The starting design is a 65-residue minibinder against the outer-membrane lipoprotein LolB from Thermoanaerobaculum.

Target sequence: MRQLLKLVLLATLGCSTAPGAPPNLSEVAGDPPFFRALYRLECCGLRGLQLVVAHGAKGTSLEVVGGPGGVGFAAWVEGDEVVQRVEGRCLAATRTGGLPLSDGSALPIAEKAFASLLSGRLPAGGEAVAAHRWSGVVGGARLELELTGGPTRWVRGWLWPSGSAEPVRLAARSHHGRVPGQIQVVGPFGEVRLSLVEFQPAAGVPEPSWLGLPRCEVQ

Starting binder: MEKIEEIEILGYPVHLVHSGKYILVFAKDDGKWWLVHPVPKKMESKVKEIARYMMKAFDAYAKAQ

The two are predicted to dock like this:
Amino acid sequence: MRQLLKLVLLATLGCSTAPGAPPNLSEVAGDPPFFRALYRLECCGLRGLQLVVAHGAKGTSLEVVGGPGGVGFAAWVEGDEVVQRVEGRCLAATRTGGLPLSDGSALPIAEKAFASLLSGRLPAGGEAVAAHRWSGVVGGARLELELTGGPTRWVRGWLWPSGSAEPVRLAARSHHGRVPGQIQVVGPFGEVRLSLVEFQPAAGVPEPSWLGLPRCEVQ
Amino acid sequence: MEKIEEIEILGYPVHLVHSGKYILVFAKDDGKWWLVHPVPKKMESKVKEIARYMMKAFDAYAKAQ
């Protein structure tokens, strides 16, 4: 086999593993921008749910609205702390797992990575493990992302909760620049789809007033 | 009054708290109770299966601290 042919084959194989231009991970490194976003949320046989997201300097607020009973779960992510409002009545500290939905499923994306993934940024603390693949740890779970170029944006992902044989699978498409227009999440809880309605810059996010609720009773 | 079922998963004390439309899965670690996952009452027959699955992720997070 000729040396020139091997070099050409290696170059073309590298290019052929990416749709379009190669990604440049430095373009999506760093903290997510501050933003507010609204999604149509489809989960669990229900339509008409919405996910409201606000990311600012102090933290990230996520709230599901429109579910059965009218009162959904909400979360506040600040640093390494995640607090959930349960049924509109009490607070619970949480570590891992998804944002619970009022019909019993969960959005199985690590809460600490939401602002990054929703804005098309890589979560902190990971690294490139191949030309089009990034790997990191978020909330104790391994997350891998597949990216494409023109512009650099994530298009597929795999989340392994430690001790799980099957990953939660993510897909992003219909991007507006780097920002996913549609996100699909498939795991043991079923399938969740987010369809972007609005994504806009924000200056800040006040702490939710519901942080004053009592702790949920566990005993 | 809420009904609480006490079990153990992966060495953690776990409380299944029947509250409203949910069964709340709590686990104790570091002297604190953590919400692991809420399970709707309509899925009560699967609550322990869901809890065992989610406790694997909980355990991994705790050990990564």
């Amino acid at each position: 086999m000729r040396q020139l042919l091997k070099l050409v084959l290696l170059a073309t194989l590298g290019c052929s593993t990416a749709p379009g231009a190669p990604p440049n991970l430095s373009e999506v490194a760093g903290d997510p921008p501050f933003f507010r976003a609204l999604y149509r949320l489809e989960c669990c046989g229900l339509r008409g749910l919405q996910l409201v997201v606000a990311h600012g300097a102090k933290g990230t607020s996520l709230e599901v609205v429109g579910g059965p009973g009218g009162v959904g779960f909400a979360a506040w992510v600040e640093g390494d702390e995640v607090v959930q409002r349960v049924e509109g009545r009490c607070l619970a500290a949480t570590r891992t797992g998804g944002l619970p939905l009022s019909d019993g499923s969960a959005l199985p994306i690590a809460e600490k990575a939401f602002a990054s993934l929703l804005s098309g940024r890589l979560p902190a603390g990971g690294e490139a493990v191949a030309a089009h693949r990034w790997s990191g740890v978020v909330g104790g779970a391994r997350l891998e992302l597949e990216l494409t170029g023109g512009p650099t944006r994530w298009v597929r992902g795999w989340l392994w909760p430690s001790g799980s044989a099957e990953p939660v699978r993510l897909a992003a498409r219909s991007h507006h620049g780097r920002v996913p227009g549609q996100i699909q999440v498939v795991g043991p809880f079923g399938e969740v789809r987010l369809s972007l309605v609005e994504f806009q810059p924000a200056a800040g996010v006040p702490e939710p007033s519901w942080l004053g609720l009592p702790r949920c009773e566990v005993q | 009054m809420e009904k609480i079922e006490e079990i153990e998963i992966l060495g953690y004390p776990v409380h299944l708290v029947h509250s409203g439309k949910y069964i709340l899965v709590f686990a104790k670690d570091d002297g604190k109770w953590w919400l692991v996952h809420p399970v709707p009452k309509k899925m009560e027959s699967k609550v322990k299966e869901i809890a065992r699955y989610m406790m694997k992720a909980f355990d991994a997070y705790a050990k990564a601290q």

All structures and binding outcomes here come from computation, and none has been measured. The binder's fourth strand pairs with the target's backbone at Ala93, and its sheet faces target residues Phe73, Val86, Ala92 and Val218. Its helix lies against the target's Arg95, Thr96 and Ser162. Below, residues numbered up to 65 are the binder's, and higher numbers are the target's. Each design is compared with the baseline, the best design so far.

## Design 1

Problem: Leu35 rests against the target's Gln84 and Ala92 and pairs backbones with Ala93. Pro40 touches Asp103 and Gly104, and Ala60 touches Ser162. What do L35K, P40L and A60M do?

Solution: Predicted affinity is far lower, and no reliable binding pose emerges. Putting a charge in place of leucine at the strand pairing may be costly, though the other substitutions could contribute.

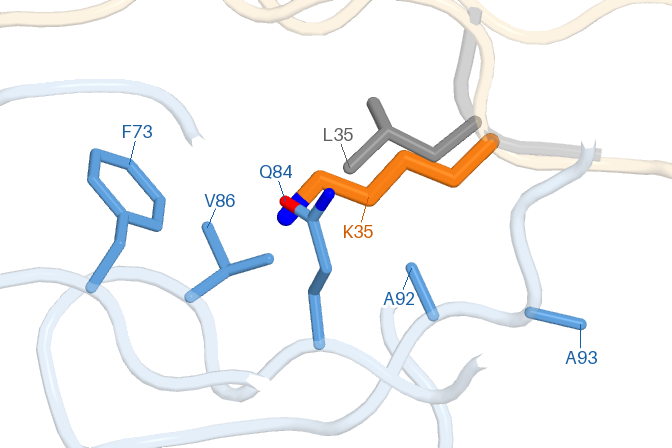
L35K, laid onto the earlier pose near target Gln84, Ala92 and Ala93, with the old side chain gray, the new one orange and target residues blue. Here and below, any dashes link polar atoms that lie close in one sampled model; the description keeps to bonds found in a majority of the models.

## Design 2

Problem: K21R changes a loop residue that grazes the target's Glu87. On the fourth strand, W33Y shrinks a ring touching Val218, and P38L replaces a proline set against Phe73 and Pro100. What follows?

Solution: Predicted affinity is much lower, and the binder cannot be placed with confidence. The two strand substitutions plausibly disturb the fit against nonpolar target side chains.

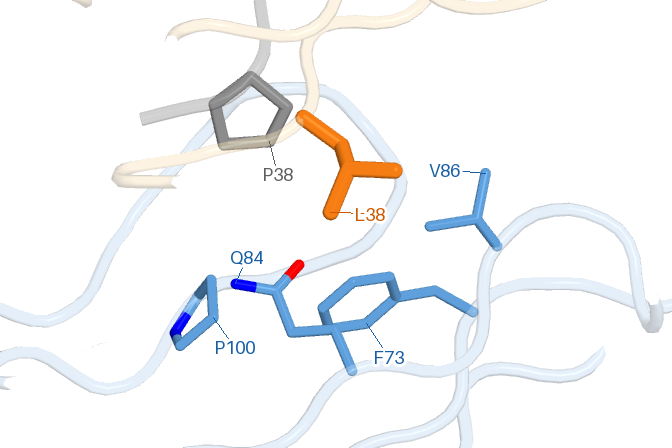
P38L beside target Phe73 and Pro100.

## Design 3

Problem: Pro38 meets the target's Phe73 and Pro100, Pro40 meets Asp103 and Gly104, and helix residue Tyr61 meets Arg95, Thr96 and Gly139. How do P38Y, P40Y and Y61L fare?

Solution: Predicted affinity is lower. Tyr38 keeps its partners, adds Ser102 and hydrogen-bonds to the Leu101 backbone. Tyr40 trades Gly104 for Pro68, and Leu61 trades Thr96 for Gly140. The added contacts may not repay the loss of two prolines that restrain the backbone.

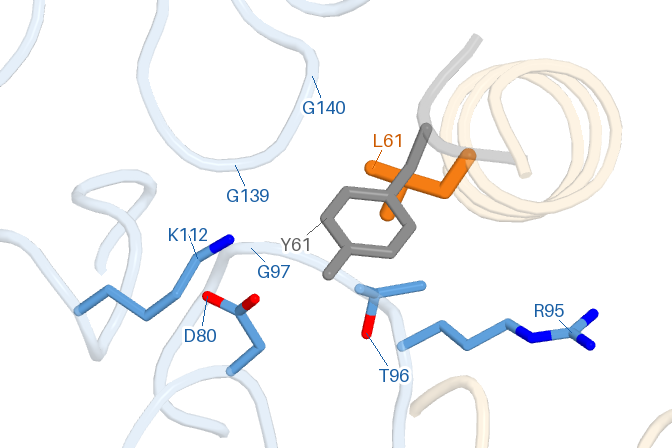
Y61L among target Arg95, Thr96, Gly139 and Gly140.

## Design 4

Problem: I4T alters a first-strand contact with the target's Gln219. F26L removes a third-strand ring touching Ala92 and Val218, and P40L replaces the proline beside Asp103 and Gly104. What is the effect?

Solution: The design has far lower predicted affinity and no dependable pose. Leucine may fill the space between Ala92 and Val218 less well than phenylalanine, but its effect is not isolated.

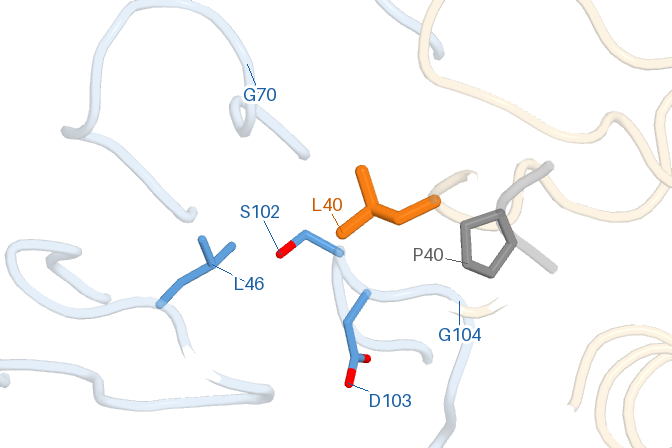
P40L near target Ser102, Asp103 and Gly104.

## Design 5

Problem: K21G removes a loop side chain that skims the target's Glu87. P38L and P40H replace the prolines facing Phe73 and Gly104, respectively. How does predicted affinity respond?

Solution: It is far lower, and the binder's placement is uncertain. Adding a glycine while removing two prolines probably loosens the backbone, making the bound shape harder to hold.

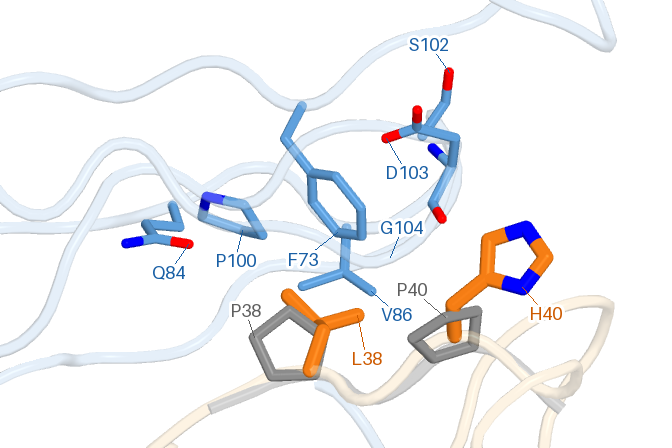
P40H and P38L, laid onto the earlier pose, with target Phe73, Pro100, Asp103 and Gly104.

## Design 6

Problem: His15, on the second strand, hydrogen-bonds to the target's Val218 backbone. In the helix, Arg52 has no lasting target contact, while Tyr61 touches Arg95, Thr96 and Gly139. What comes of H15K, R52E and Y61E?

Solution: Predicted affinity is higher, and all three substitutions enter the baseline. Lys15 keeps the hydrogen bond and also lies against Val218. Glu61 retains the tyrosine's partners, although a few contacts elsewhere, including Ile4 with Gln219, disappear. Lysine's added packing or an acid near Arg95 could help, but neither is tested alone.

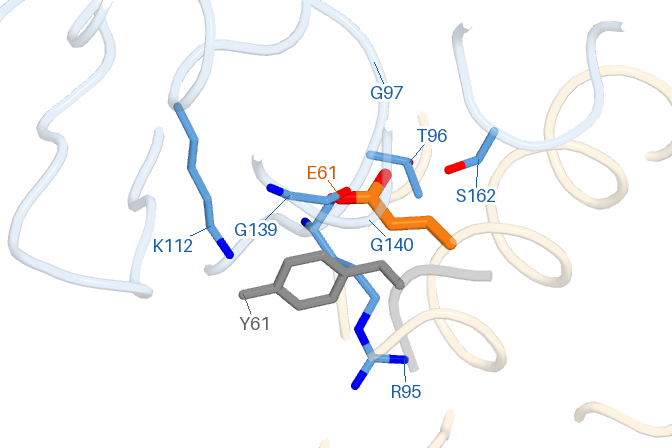
Y61E with target Arg95, Thr96 and Gly139.

## Design 7

Problem: Lys15 engages the target's Val218, helix residue Ala57 brushes Thr96 and Ser162, and Glu61 touches Arg95, Thr96 and Gly139. What happens with K15R, A57Y and E61F?

Solution: Predicted affinity is about unchanged, so the baseline stays. The pose shifts, with Arg15 keeping lysine's contacts and Phe61 touching only Arg95. Tyr57 meets Pro161 and hydrogen-bonds to the backbones of Pro108 and Ser162, while Phe58 leaves Arg95 and Ala60 leaves Ser162. Gains and losses seem to cancel.

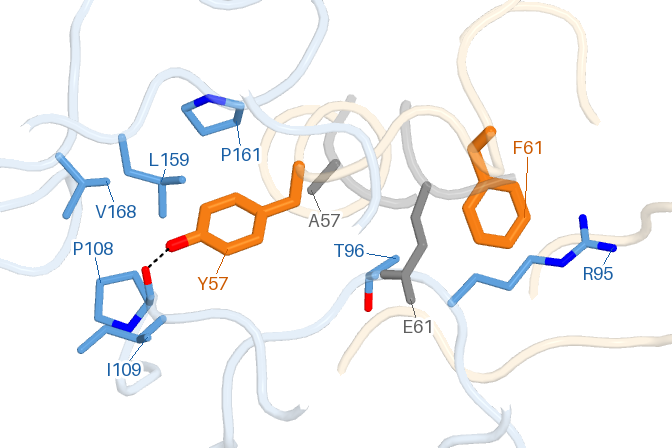
A57Y and E61F, with the old binder laid onto the new pose, near target Arg95, Pro108 and Pro161.

## Design 8

Problem: A57G, E61D and A62L all fall in the helix. Ala57 grazes the target's Thr96 and Ser162, Glu61 contacts Arg95, Thr96 and Gly139, and Ala62 just reaches Arg95. What results?

Solution: Predicted affinity is much lower. Asp61 forms a salt bridge with Arg95 and a hydrogen bond to the Gly140 backbone, and Leu62 leans on Arg95. However, the binder's Asp29 loses its own salt bridge to that arginine. The new bridge may merely displace the old one, while glycine may destabilize the helix.

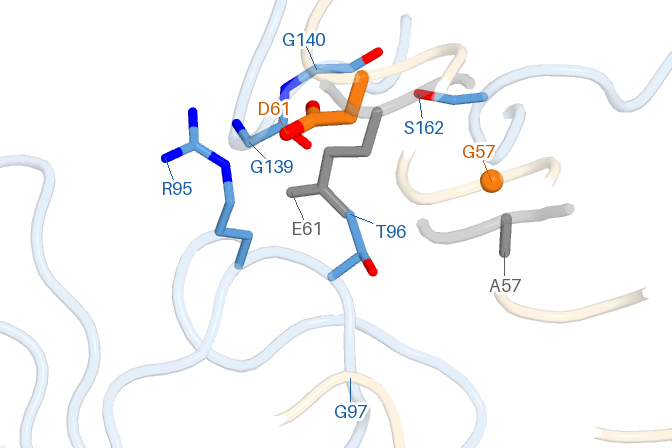
E61D and A57G beside target Arg95, Thr96, Gly140 and Ser162.

## Design 9

Problem: Lys15 contacts the target's Val218, Ser19 hydrogen-bonds to Arg89, and Val36 lightly touches Thr96. How does the sheet take the rings introduced by K15Y, S19W and V36H?

Solution: Far lower predicted affinity results, without a trustworthy pose. One possible cause is tryptophan's bulk where a small serine meets Arg89.

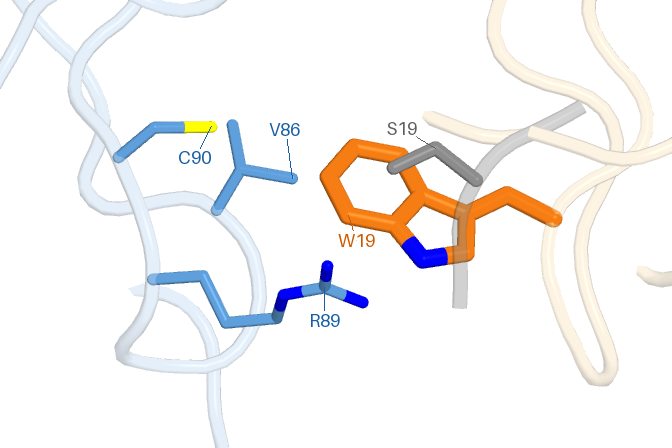
S19W near target Val86, Arg89 and Cys90.

## Design 10

Problem: Tyr22, on the third strand, rests on the target's Phe73 and Glu87. Leu35 contacts Ala92 and Thr94 at the strand pairing, and helix residue Phe58 touches Arg95. What do Y22I, L35M and F58H bring?

Solution: Predicted affinity is far lower, and no pose is well supported. Losing aromatic packing against Phe73 and Arg95 could explain this, so methionine cannot be blamed alone.

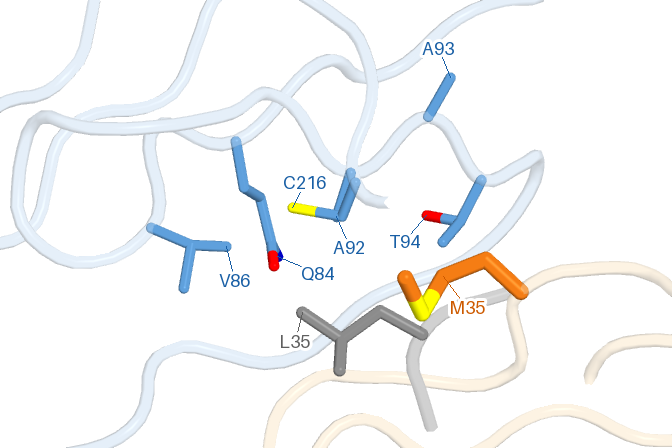
L35M with target Ala92, Ala93 and Thr94.

## Design 11

Problem: E2D shortens a loop residue with no stable target contact. L35T changes the leucine paired with the target's Ala93, and H37Y replaces a histidine hydrogen-bonded to the Gly104 backbone. Where does predicted affinity go?

Solution: It ends up much lower, with the binding geometry unresolved. Threonine offers less nonpolar surface than leucine, and tyrosine may be too long to preserve histidine's hydrogen bond.

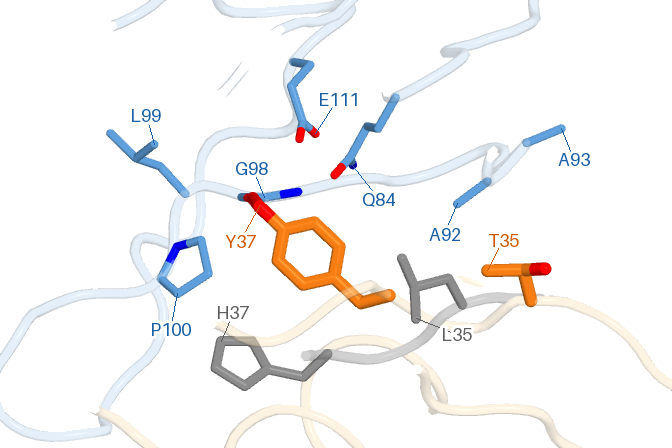
H37Y and L35T near target Ala92, Ala93 and Pro100.

## Design 12

Problem: Lys15 and Phe26 both touch the target's Val218, while Phe26 and Leu35 both touch Ala92. What is the outcome of K15E, F26I and L35N?

Solution: Predicted affinity is far lower, and no convincing complex forms. Glutamate's charged side chain cannot donate lysine's hydrogen bond, and the other substitutions probably thin the hydrophobic cover over Ala92.

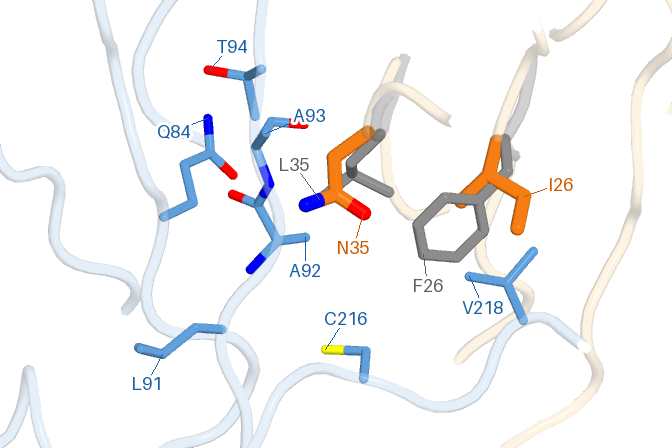
L35N and F26I, laid onto the earlier pose, with target Ala92, Ala93 and Val218.

## Design 13

Problem: Ser19 hydrogen-bonds to the target's Arg89 through both backbone and side chain. Val36 skims Thr96, and Ala64, near the helix end, skims Gly140. How do S19Q, V36Q and A64H compare with the baseline?

Solution: They give lower predicted affinity. Gln19 touches Arg89 without either hydrogen bond, Gln36 remains marginal, and His64 reaches Val137. The lost bonds likely outweigh the new packing.

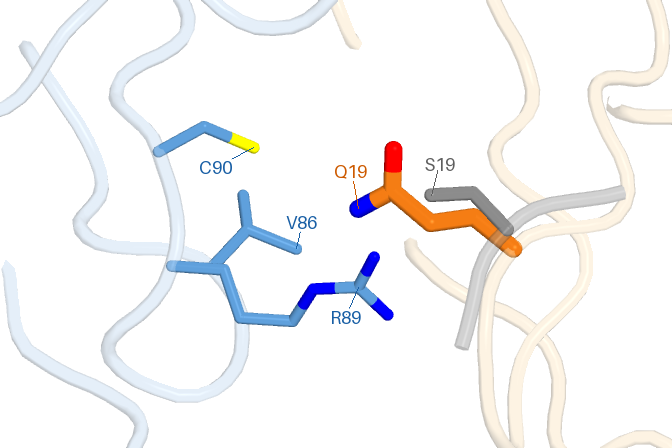
S19Q beside target Val86, Arg89 and Cys90.

## Design 14

Problem: Loop residue Gly20 sits just within reach of the target's Glu87 and Arg89. Phe26 spans Ala92 and Val218, and Lys32 grazes Ala93. What do G20R, F26L and K32E do?

Solution: Predicted affinity is much lower, leaving no credible pose. F26L also appears in Design 4, which casts suspicion on losing the ring, though replacing glycine could also strain the loop.

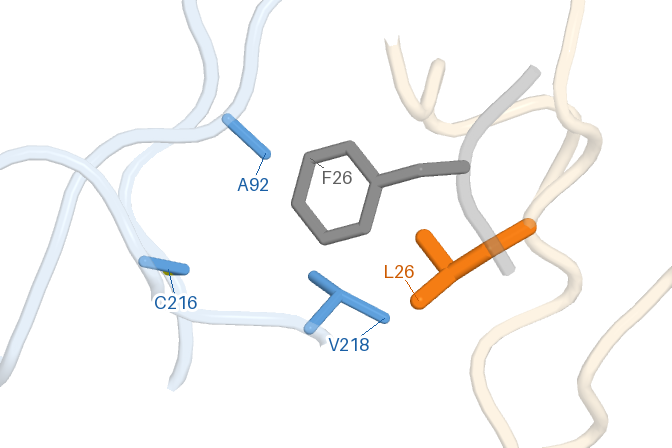
F26L with target Ala92, Cys216 and Val218.

## Design 15

Problem: Loop residues Glu2 and Ser45 have no persistent target contacts, while Glu61 meets the target's Arg95, Thr96 and Gly139. What follows from E2N, S45D and E61Y?

Solution: Predicted affinity is higher, and this design becomes the baseline. The restored Tyr61 keeps those partners and adds Gly140, and the binder's Asp29 gains packing against Arg95. Asn2 grazes Glu217, while Asp45 finds no steady partner. Broader packing or removal of a negative charge near Glu217 may help, but their shares are unknown.

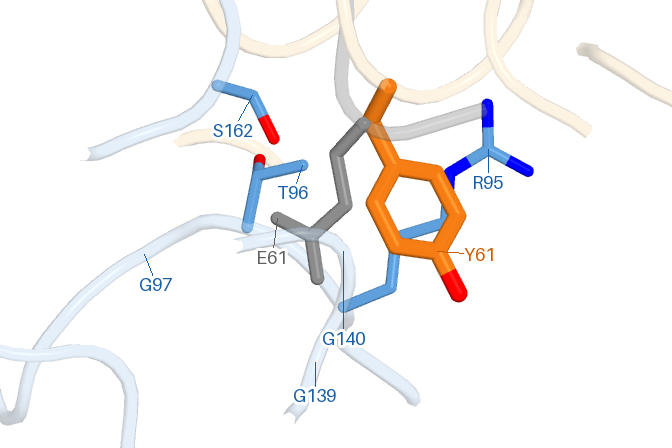
E61Y among target Arg95, Thr96, Gly139 and Gly140.

## Design 16

Problem: K15G removes a side chain touching the target's Val218. F26Y adds a hydroxyl to the ring against Ala92 and Val218, and F58Y adds one to the ring against Arg95. What is the result?

Solution: Predicted affinity is far lower, with no reliable placement. Glycine may weaken the strand, and the Tyr26 hydroxyl may fit poorly against a nonpolar patch.

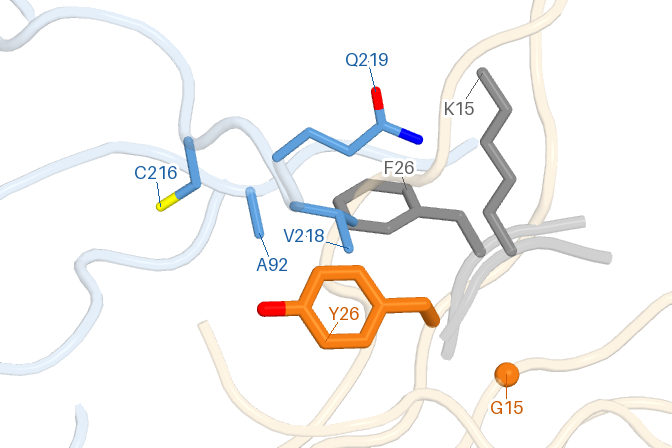
F26Y and K15G near target Ala92, Cys216 and Val218.

## What the target wants

The best overall is Design 15, with far higher predicted affinity than the start. It carries E2N, H15K, S45D and R52E. Because position 61 returns to tyrosine, the net gain belongs to these four together, although contacts explain little for positions 45 and 52.

Final binder: MNKIEEIEILGYPVKLVHSGKYILVFAKDDGKWWLVHPVPKKMEDKVKEIAEYMMKAFDAYAKAQ

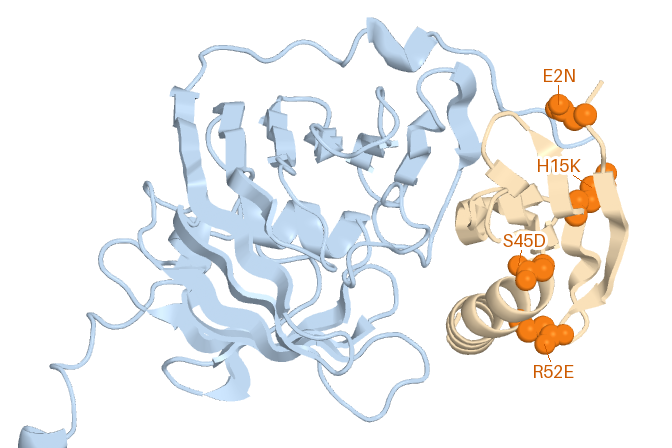
The final complex, with the target pale blue, the binder pale orange and side chains that differ from the start as orange spheres.

The predictions favor a hydrophobic sheet face, with Leu35 at the backbone pairing to the target's Ala93, Phe26 across Ala92 and Val218, and Tyr22 against Phe73. Leu24, Trp33 and Trp34 complete that face in the model, and prolines are favored at 38 and 40. Around it, the predictions favor a small hydrogen-bonding Ser19 at Arg89 and a long, positive side chain at 15 beside Val218. The target's Arg95 is best served by the Asp29 salt bridge with Phe58 and Tyr61 alongside, although position 61 also accommodates glutamate.

Since substitutions always come in groups, advice on single positions remains an inference. The predictions argue against replacing Leu35, Phe26 or the two interface prolines, enlarging Ser19, putting glycine into a strand or helix, and adding contacts at the expense of an existing salt bridge or hydrogen bond.